# Side-chain replacements in a minibinder against archaeal PilT

The target was an archaeal sequence annotated as twitching motility protein PilT: MVMRKMKVVADTNFLLMPFQFKINLDAELRRLFGKYEVYVPSAVLEELENIGATDAKAALKLASRYRVVKCPECMEADECVLWVAKSIGGAVMTNDKVLREWARREGLAVVYMRGKSHLVCDGVQ

The starting design was a minibinder of 63 residues: QQRRRRLRQRILQLRFLYRRRLRRARRRFRRSGGSGLFEFIVAIIIIMIEFLIELFKEIIESQ

The binder's first helix lay across a site formed by target helices and loops. Toward its N-terminal end, binder Gln9, Leu12, Gln13 and Phe16 met a mixed polar and nonpolar surface that included target Thr12, Gln20, Ile51, Ala53, Thr54 and Asp55. Farther along, binder Arg20, Arg24, Arg27 and Arg31 faced an acidic patch made of target Asp11, Glu47, Glu76, Asp78, Glu79 and Asp96.

All structures and binding outcomes described here are computational predictions, and none was measured. Each candidate was made from the best design so far, termed the parent, and compared with it. Replacements always refer to the binder.

## Arg27Gln

Binder Arg27 formed salt bridges with target Glu76, Asp78 and Glu79, and also packed against Glu79. Its replacement by glutamine was expected to reduce affinity, and the parent was kept. The candidate could not be placed reliably on the target. Glutamine can donate hydrogen bonds, but it is shorter and neutral, and probably compensated poorly for a positive charge among clustered carboxylates.

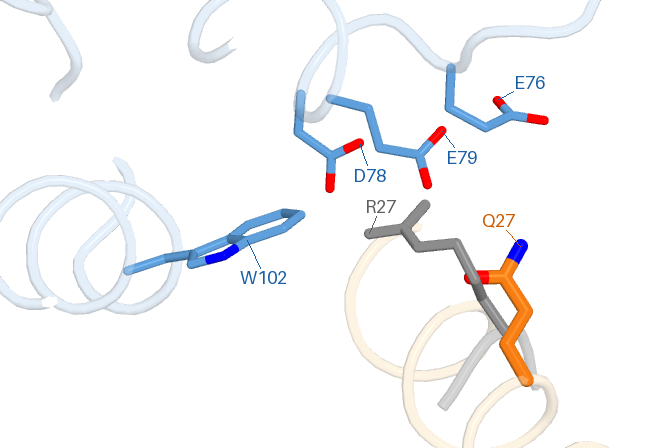
Arg27Gln is shown near target Glu76, Asp78, Glu79 and Trp102, with the old side chain in gray, the new one in orange and target residues in blue. These views use one predicted model apiece and draw its polar contacts as dashes; some don't hold up in repeat predictions, and the text doesn't count them.

## Arg20His

This candidate placed histidine at binder position 20, where arginine had paired with target Asp11, Glu47 and Asp96. It was a far poorer predicted binder and was discarded. No dependable binding mode emerged. Histidine is short and mostly uncharged at neutral pH, so it likely left Asp11 and Glu47 without the only salt-bridge partner this parent offered them.

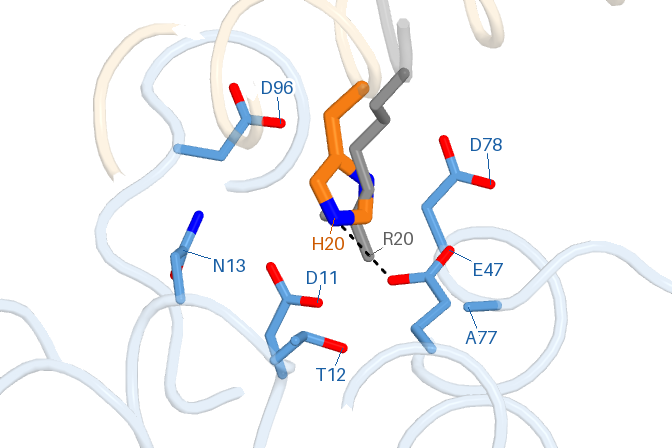
Arg20His is shown with target Asp11, Glu47, Asp96 and their neighbours.

## Gln13Met/Arg20His/Arg24Lys

Here Arg20His was joined by replacements of binder Gln13, which hydrogen-bonded to target Gln20 and Asp55, and binder Arg24, which formed salt bridges with target Asp78 and Asp96 and rested against Val98. The combination was expected to hurt binding severely and was not retained. Its position on the target was uncertain. Because Arg20His had a similar effect alone, little could be learned about the methionine or the lysine.

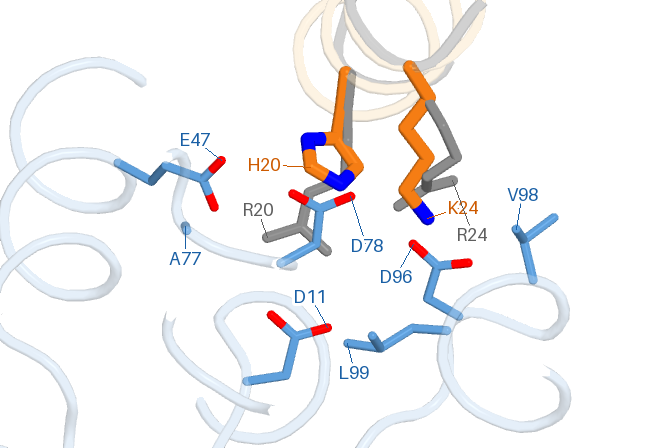
Arg20His and Arg24Lys are overlaid on the parent's pose near target Asp11, Glu47, Asp78, Asp96 and Val98.

## Arg27His

Histidine was next substituted for the binder arginine that bridged target Glu76, Asp78 and Glu79. Predicted affinity fell sharply, and the parent stood. The model gave no trustworthy arrangement of the complex. Like glutamine, histidine lacks arginine's reach and stable charge, although the contacts did not explain why it fared so badly.

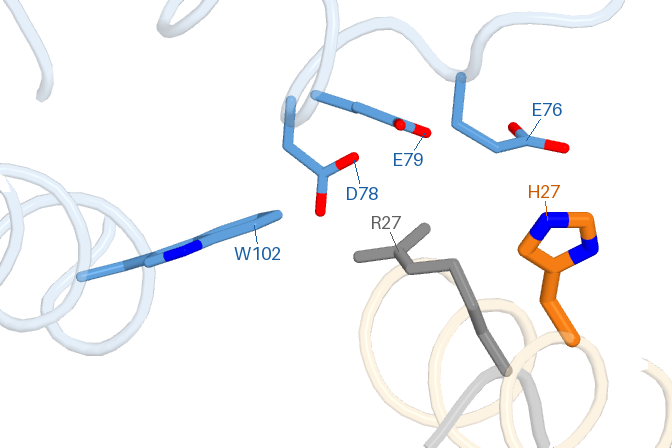
Arg27His is drawn beside target Glu76, Asp78, Glu79 and Trp102.

## Leu12Phe/Arg20Glu

Binder Leu12, which lay against target Ala53, became phenylalanine, while binder Arg20, the partner of target Asp11, Glu47 and Asp96, became glutamate. The pair was expected to reduce affinity greatly and was rejected. No reliable pose was obtained. Repulsion between the new carboxylate and the acidic patch was a plausible cause, but a contribution from the larger phenylalanine could not be excluded.

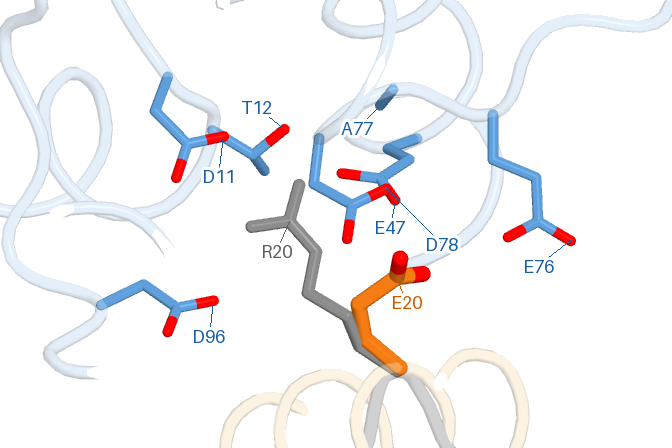
Arg20Glu is overlaid on the parent's pose among target residues including Asp11, Glu47 and Asp96.

## Arg20Phe

Phenylalanine alone replaced binder Arg20 and its salt bridges to target Asp11, Glu47 and Asp96. The result was a much poorer predicted binder, which was set aside. Its docking was unresolved. A phenyl ring offers neither charge nor hydrogen-bond donors, and presumably left these carboxylates poorly satisfied in this parent.

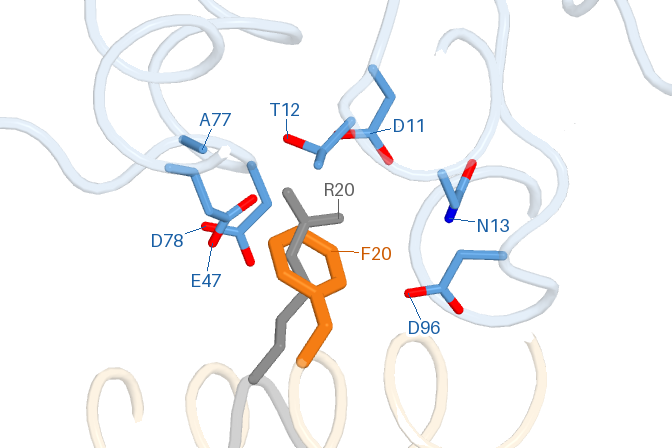
Arg20Phe appears with target Asp11, Glu47, Asp96 and surrounding residues.

## Arg24Phe

Binder Arg24 had both ionic contacts, with target Asp78 and Asp96, and a packing contact, with target Val98. Exchanging it for phenylalanine was expected to hurt considerably, so the parent was unchanged. The complex could not be modelled with confidence. Phenylalanine might suit the valine, but the loss of all hydrogen bonding beside Asp96 may have outweighed that benefit.

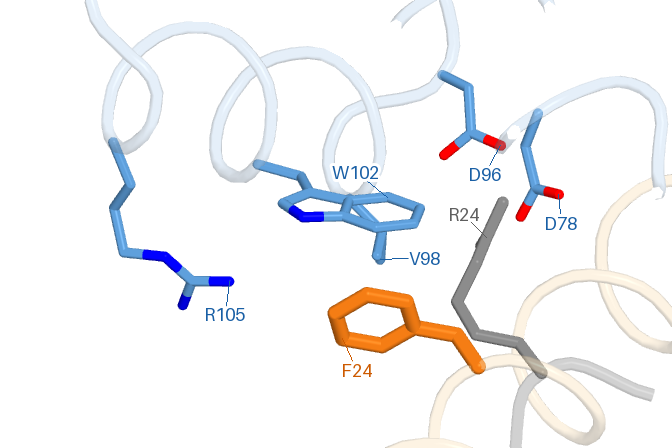
Arg24Phe is shown near target Asp78, Asp96, Val98, Trp102 and Arg105.

## Arg20Tyr

This candidate introduced tyrosine where binder Arg20 engaged target Asp11, Glu47 and Asp96. A large reduction in affinity was predicted, and the replacement was dropped. The binding mode was again uncertain. Tyrosine adds a hydroxyl to the phenyl ring, but a neutral donor on a rigid side chain apparently could not supply the charge pairing on which this parent relied.

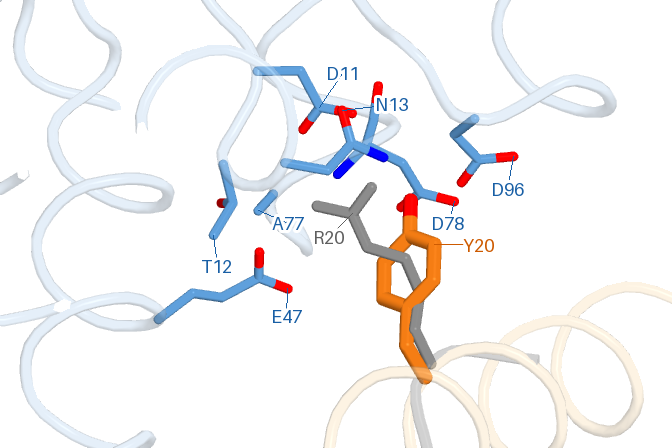
Arg20Tyr is overlaid on the parent's pose beside target residues including Asp11, Glu47 and Asp96.

## Leu12Ser/Arg27Glu/Arg31His

These replacements altered binder Leu12, which touched target Ala53; binder Arg27, which paired with target Glu76, Asp78 and Glu79; and binder Arg31, which also paired with Glu79. Together they were expected to reduce affinity markedly, and none was carried forward. The model did not settle on a credible pose. Charge reversal at position 27 was a likely contributor, given the earlier results there, but the individual effects were inseparable.

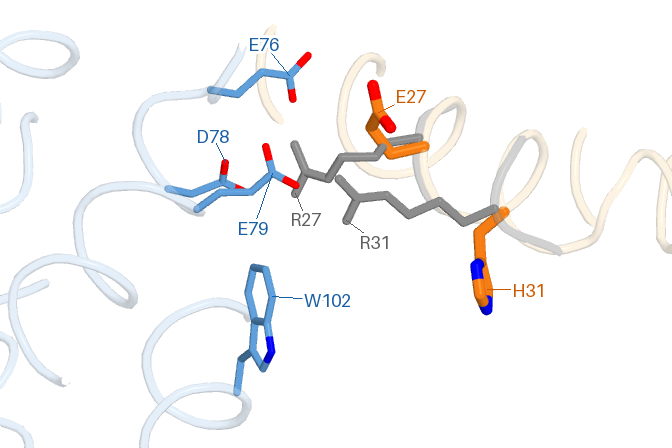
Arg27Glu and Arg31His are overlaid on the parent's pose near target Glu76, Asp78, Glu79 and Trp102.

## Leu12Met/Arg20His

Methionine took the place of binder Leu12, next to target Ala53, and histidine that of binder Arg20, next to target Asp11, Glu47 and Asp96. This was a far poorer predicted binder than the parent, which was retained. Its placement was unreliable. Any benefit from the flexible methionine was evidently too small to offset Arg20His.

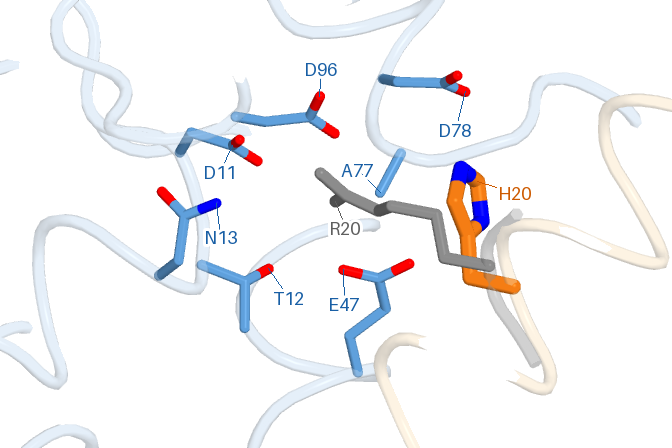
Arg20His is overlaid on the parent's pose with target Asp11, Glu47, Asp96 and nearby residues.

## Leu12Phe/Arg24Leu

Phenylalanine at binder position 12, where leucine contacted target Ala53, was combined with leucine at position 24, where arginine contacted target Asp78, Asp96 and Val98. The changes were expected to hurt substantially and were discarded. No well-supported complex resulted. As with Arg24Phe, a nonpolar side chain beside Asp96 may have been costly, although neither replacement was tested alone.

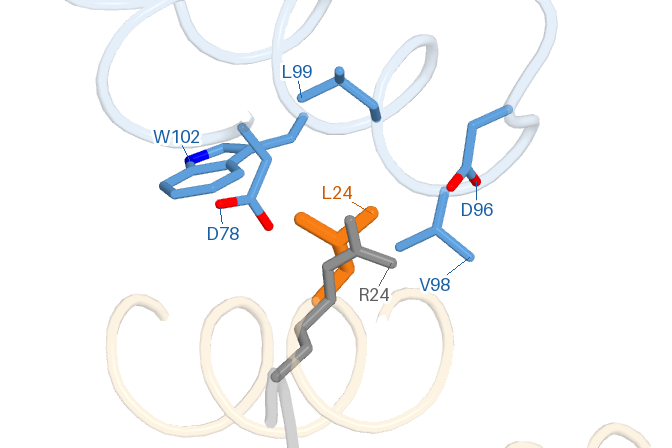
Arg24Leu is drawn with target Asp78, Asp96, Val98, Leu99 and Trp102.

## Phe16Tyr

Binder Phe16, which packed against target Thr12, Glu47 and Ile51, was replaced by tyrosine. This was expected to enhance affinity, and the candidate became the parent. Tyr16 preserved those contacts, packed additionally against target Asn13, and hydrogen-bonded to that residue, including its backbone. The gain probably arose because the ring kept its seat while the added hydroxyl found a polar partner.

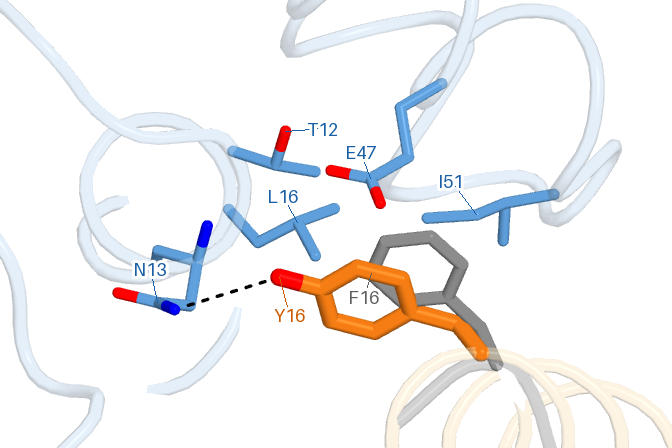
Phe16Tyr is shown among target Thr12, Asn13, Leu16, Glu47 and Ile51.

## Arg19Lys/Arg20Leu/Arg31Glu

On the Tyr16 parent, replacements were made at binder Arg19, which only grazed target Asn50; binder Arg20, which bridged target Asp11, Glu47 and Asp96; and binder Arg31, which paired with target Glu79. Predicted affinity dropped steeply, and the parent was kept. The candidate had no convincing pose. Uncompensated loss of the Arg20 salt bridges and a new negative charge near Glu79 could each have contributed.

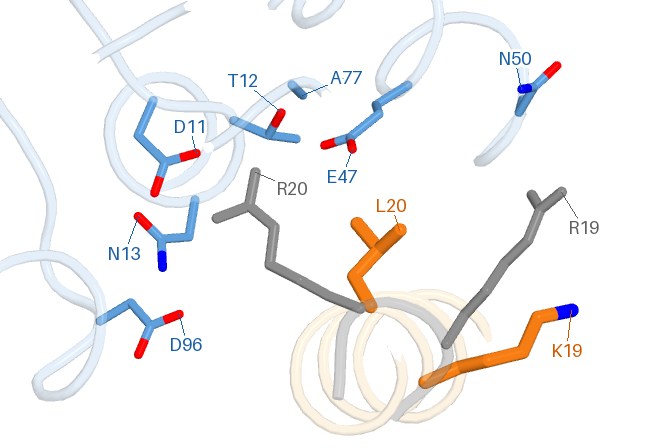
Arg20Leu and Arg19Lys are shown near target residues including Asp11, Glu47, Asn50 and Asp96.

## Gln9Asn/Arg24His

Binder Gln9, which packed against target Ala53 and hydrogen-bonded to Thr54, was shortened to asparagine. Binder Arg24, in contact with target Asp78, Asp96 and Val98, became histidine. The candidate was a better predicted binder, and both replacements passed into the new parent.

Asn9 packed against target Ala53 and Thr54 and hydrogen-bonded to the latter, including its backbone. His24 gave up the salt bridges but hydrogen-bonded to target Asp96 and packed against it and Val98, a dual role unavailable to phenylalanine or leucine. Meanwhile, binder Arg23 gained salt bridges to target Glu47, Glu76 and Asp78, and binder Arg27 lost its bridge to Glu76. This redistribution of charge pairing may have compensated for the missing arginine, but neither replacement could be credited separately.

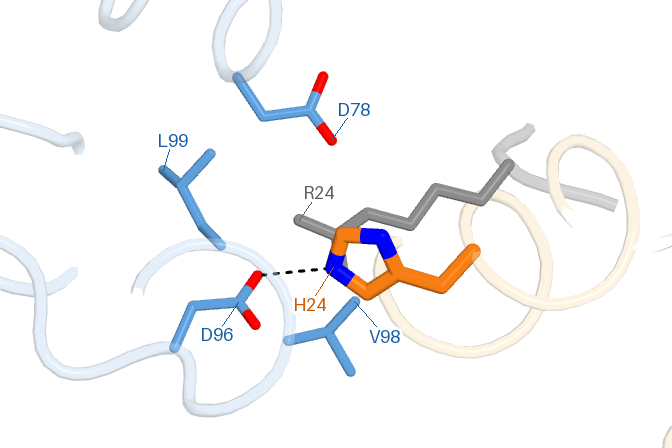
Arg24His is drawn beside target Asp78, Asp96, Val98 and Leu99.

## Gln13Leu/Arg20Leu/Phe40Tyr

Leucines replaced binder Gln13, then hydrogen-bonded to target Gln20, and binder Arg20, still paired with target Asp11, Glu47 and Asp96. Tyrosine replaced Phe40, which lay in the binder's second helix without a persistent target contact. The combination was expected to help, and it became the parent.

Leu13 packed against target Leu16, Gln20, Ala53 and Asp55, whereas Leu20 packed only against target Asp96 and Tyr40 formed no lasting contact. Binder Asn9 gained packing and hydrogen bonds with target Asp55, while losing its Ala53 contact and one hydrogen-bonding interaction with Thr54. Binder Arg27 ceased to pack against target Glu79.

Removing Arg20 may have become tolerable because Arg23 now paired with target Glu47, and broader packing by Leu13 may have supplied the gain. Both remained inferences, since the replacements were made together.

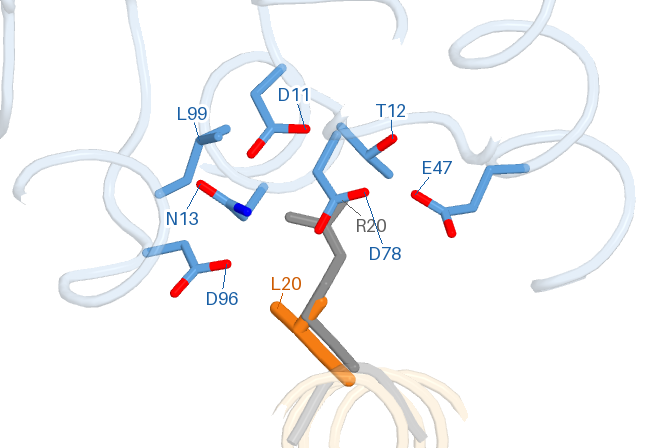
Arg20Leu is shown with target residues including Asp11, Glu47, Asp78 and Asp96.

## Tyr16Lys/Arg26Lys/Arg31Asn

In this parent, binder Tyr16 packed against target Thr12, Asn13, Leu16, Glu47 and Ile51 and hydrogen-bonded to Asn13. Binder Arg26 only brushed target Glu76, and binder Arg31 lay near the like charge of target Arg105. Replacing them with lysine, lysine and asparagine, respectively, was expected to reduce affinity greatly, and the parent was retained. No reliable complex was predicted. Loss of the well-packed ring was the likeliest cause, though it was not isolated.

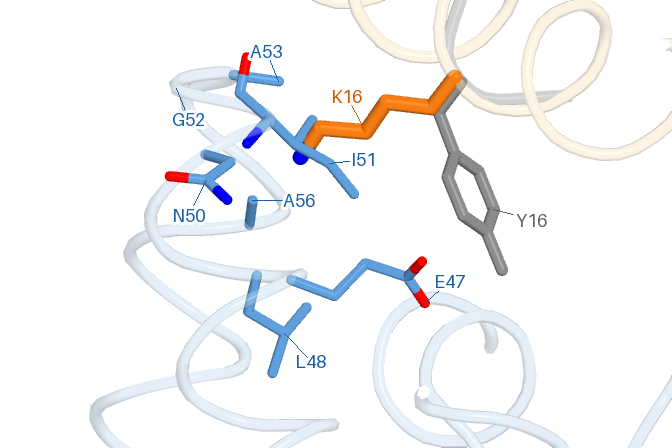
Tyr16Lys is overlaid on the parent's pose near target residues including Glu47, Ile51 and Ala53.

## The resulting design

The best design carried Gln9Asn/Gln13Leu/Phe16Tyr/Arg20Leu/Arg24His/Phe40Tyr. It was a far better predicted binder than the starting design, and its interface was modelled with confidence.

Its sequence was: QQRRRRLRNRILLLRYLYRLRLRHARRRFRRSGGSGLFEYIVAIIIIMIEFLIELFKEIIESQ

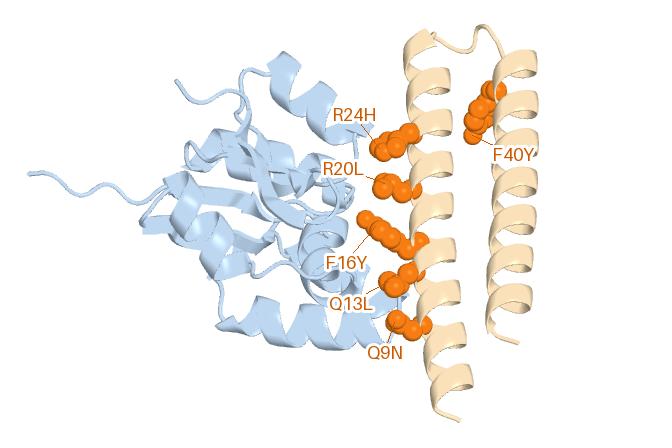
The whole final complex is shown with the target in pale blue, the binder in pale orange and side chains that differ from the start as orange spheres.

## What the predictions favored

At the N-terminal end of the binder's first helix, the predictions favored close packing supported by hydrogen bonds. The clearest case was tyrosine at position 16, whose ring lay against target Thr12, Leu16 and Ile51 while it hydrogen-bonded to Asn13. The best design also placed a short amide at position 9, bonding to target Thr54 and Asp55, and leucines at positions 12 and 13 around target Ala53. The evidence for these three was less direct, as none was varied alone.

The target's acidic patch favored well-placed positive charge. Binder Arg23 ultimately paired with target Glu47, Glu76 and Asp78, while binder Arg27 paired with Asp78 and packed against Trp102. Position 24 accommodated arginine or, alongside Asn9, histidine, both able to bond to target Asp96 while packing against Val98. Leucine at position 20 was accepted only in a combination made after Arg23 had engaged the patch.

The predictions argued against neutralizing position 27, making position 24 purely nonpolar, or removing Arg20 with no other partner for the nearby carboxylates. Acidic residues facing the patch and loss of the ring at position 16 were also best avoided, although both were tested only in combination with other replacements.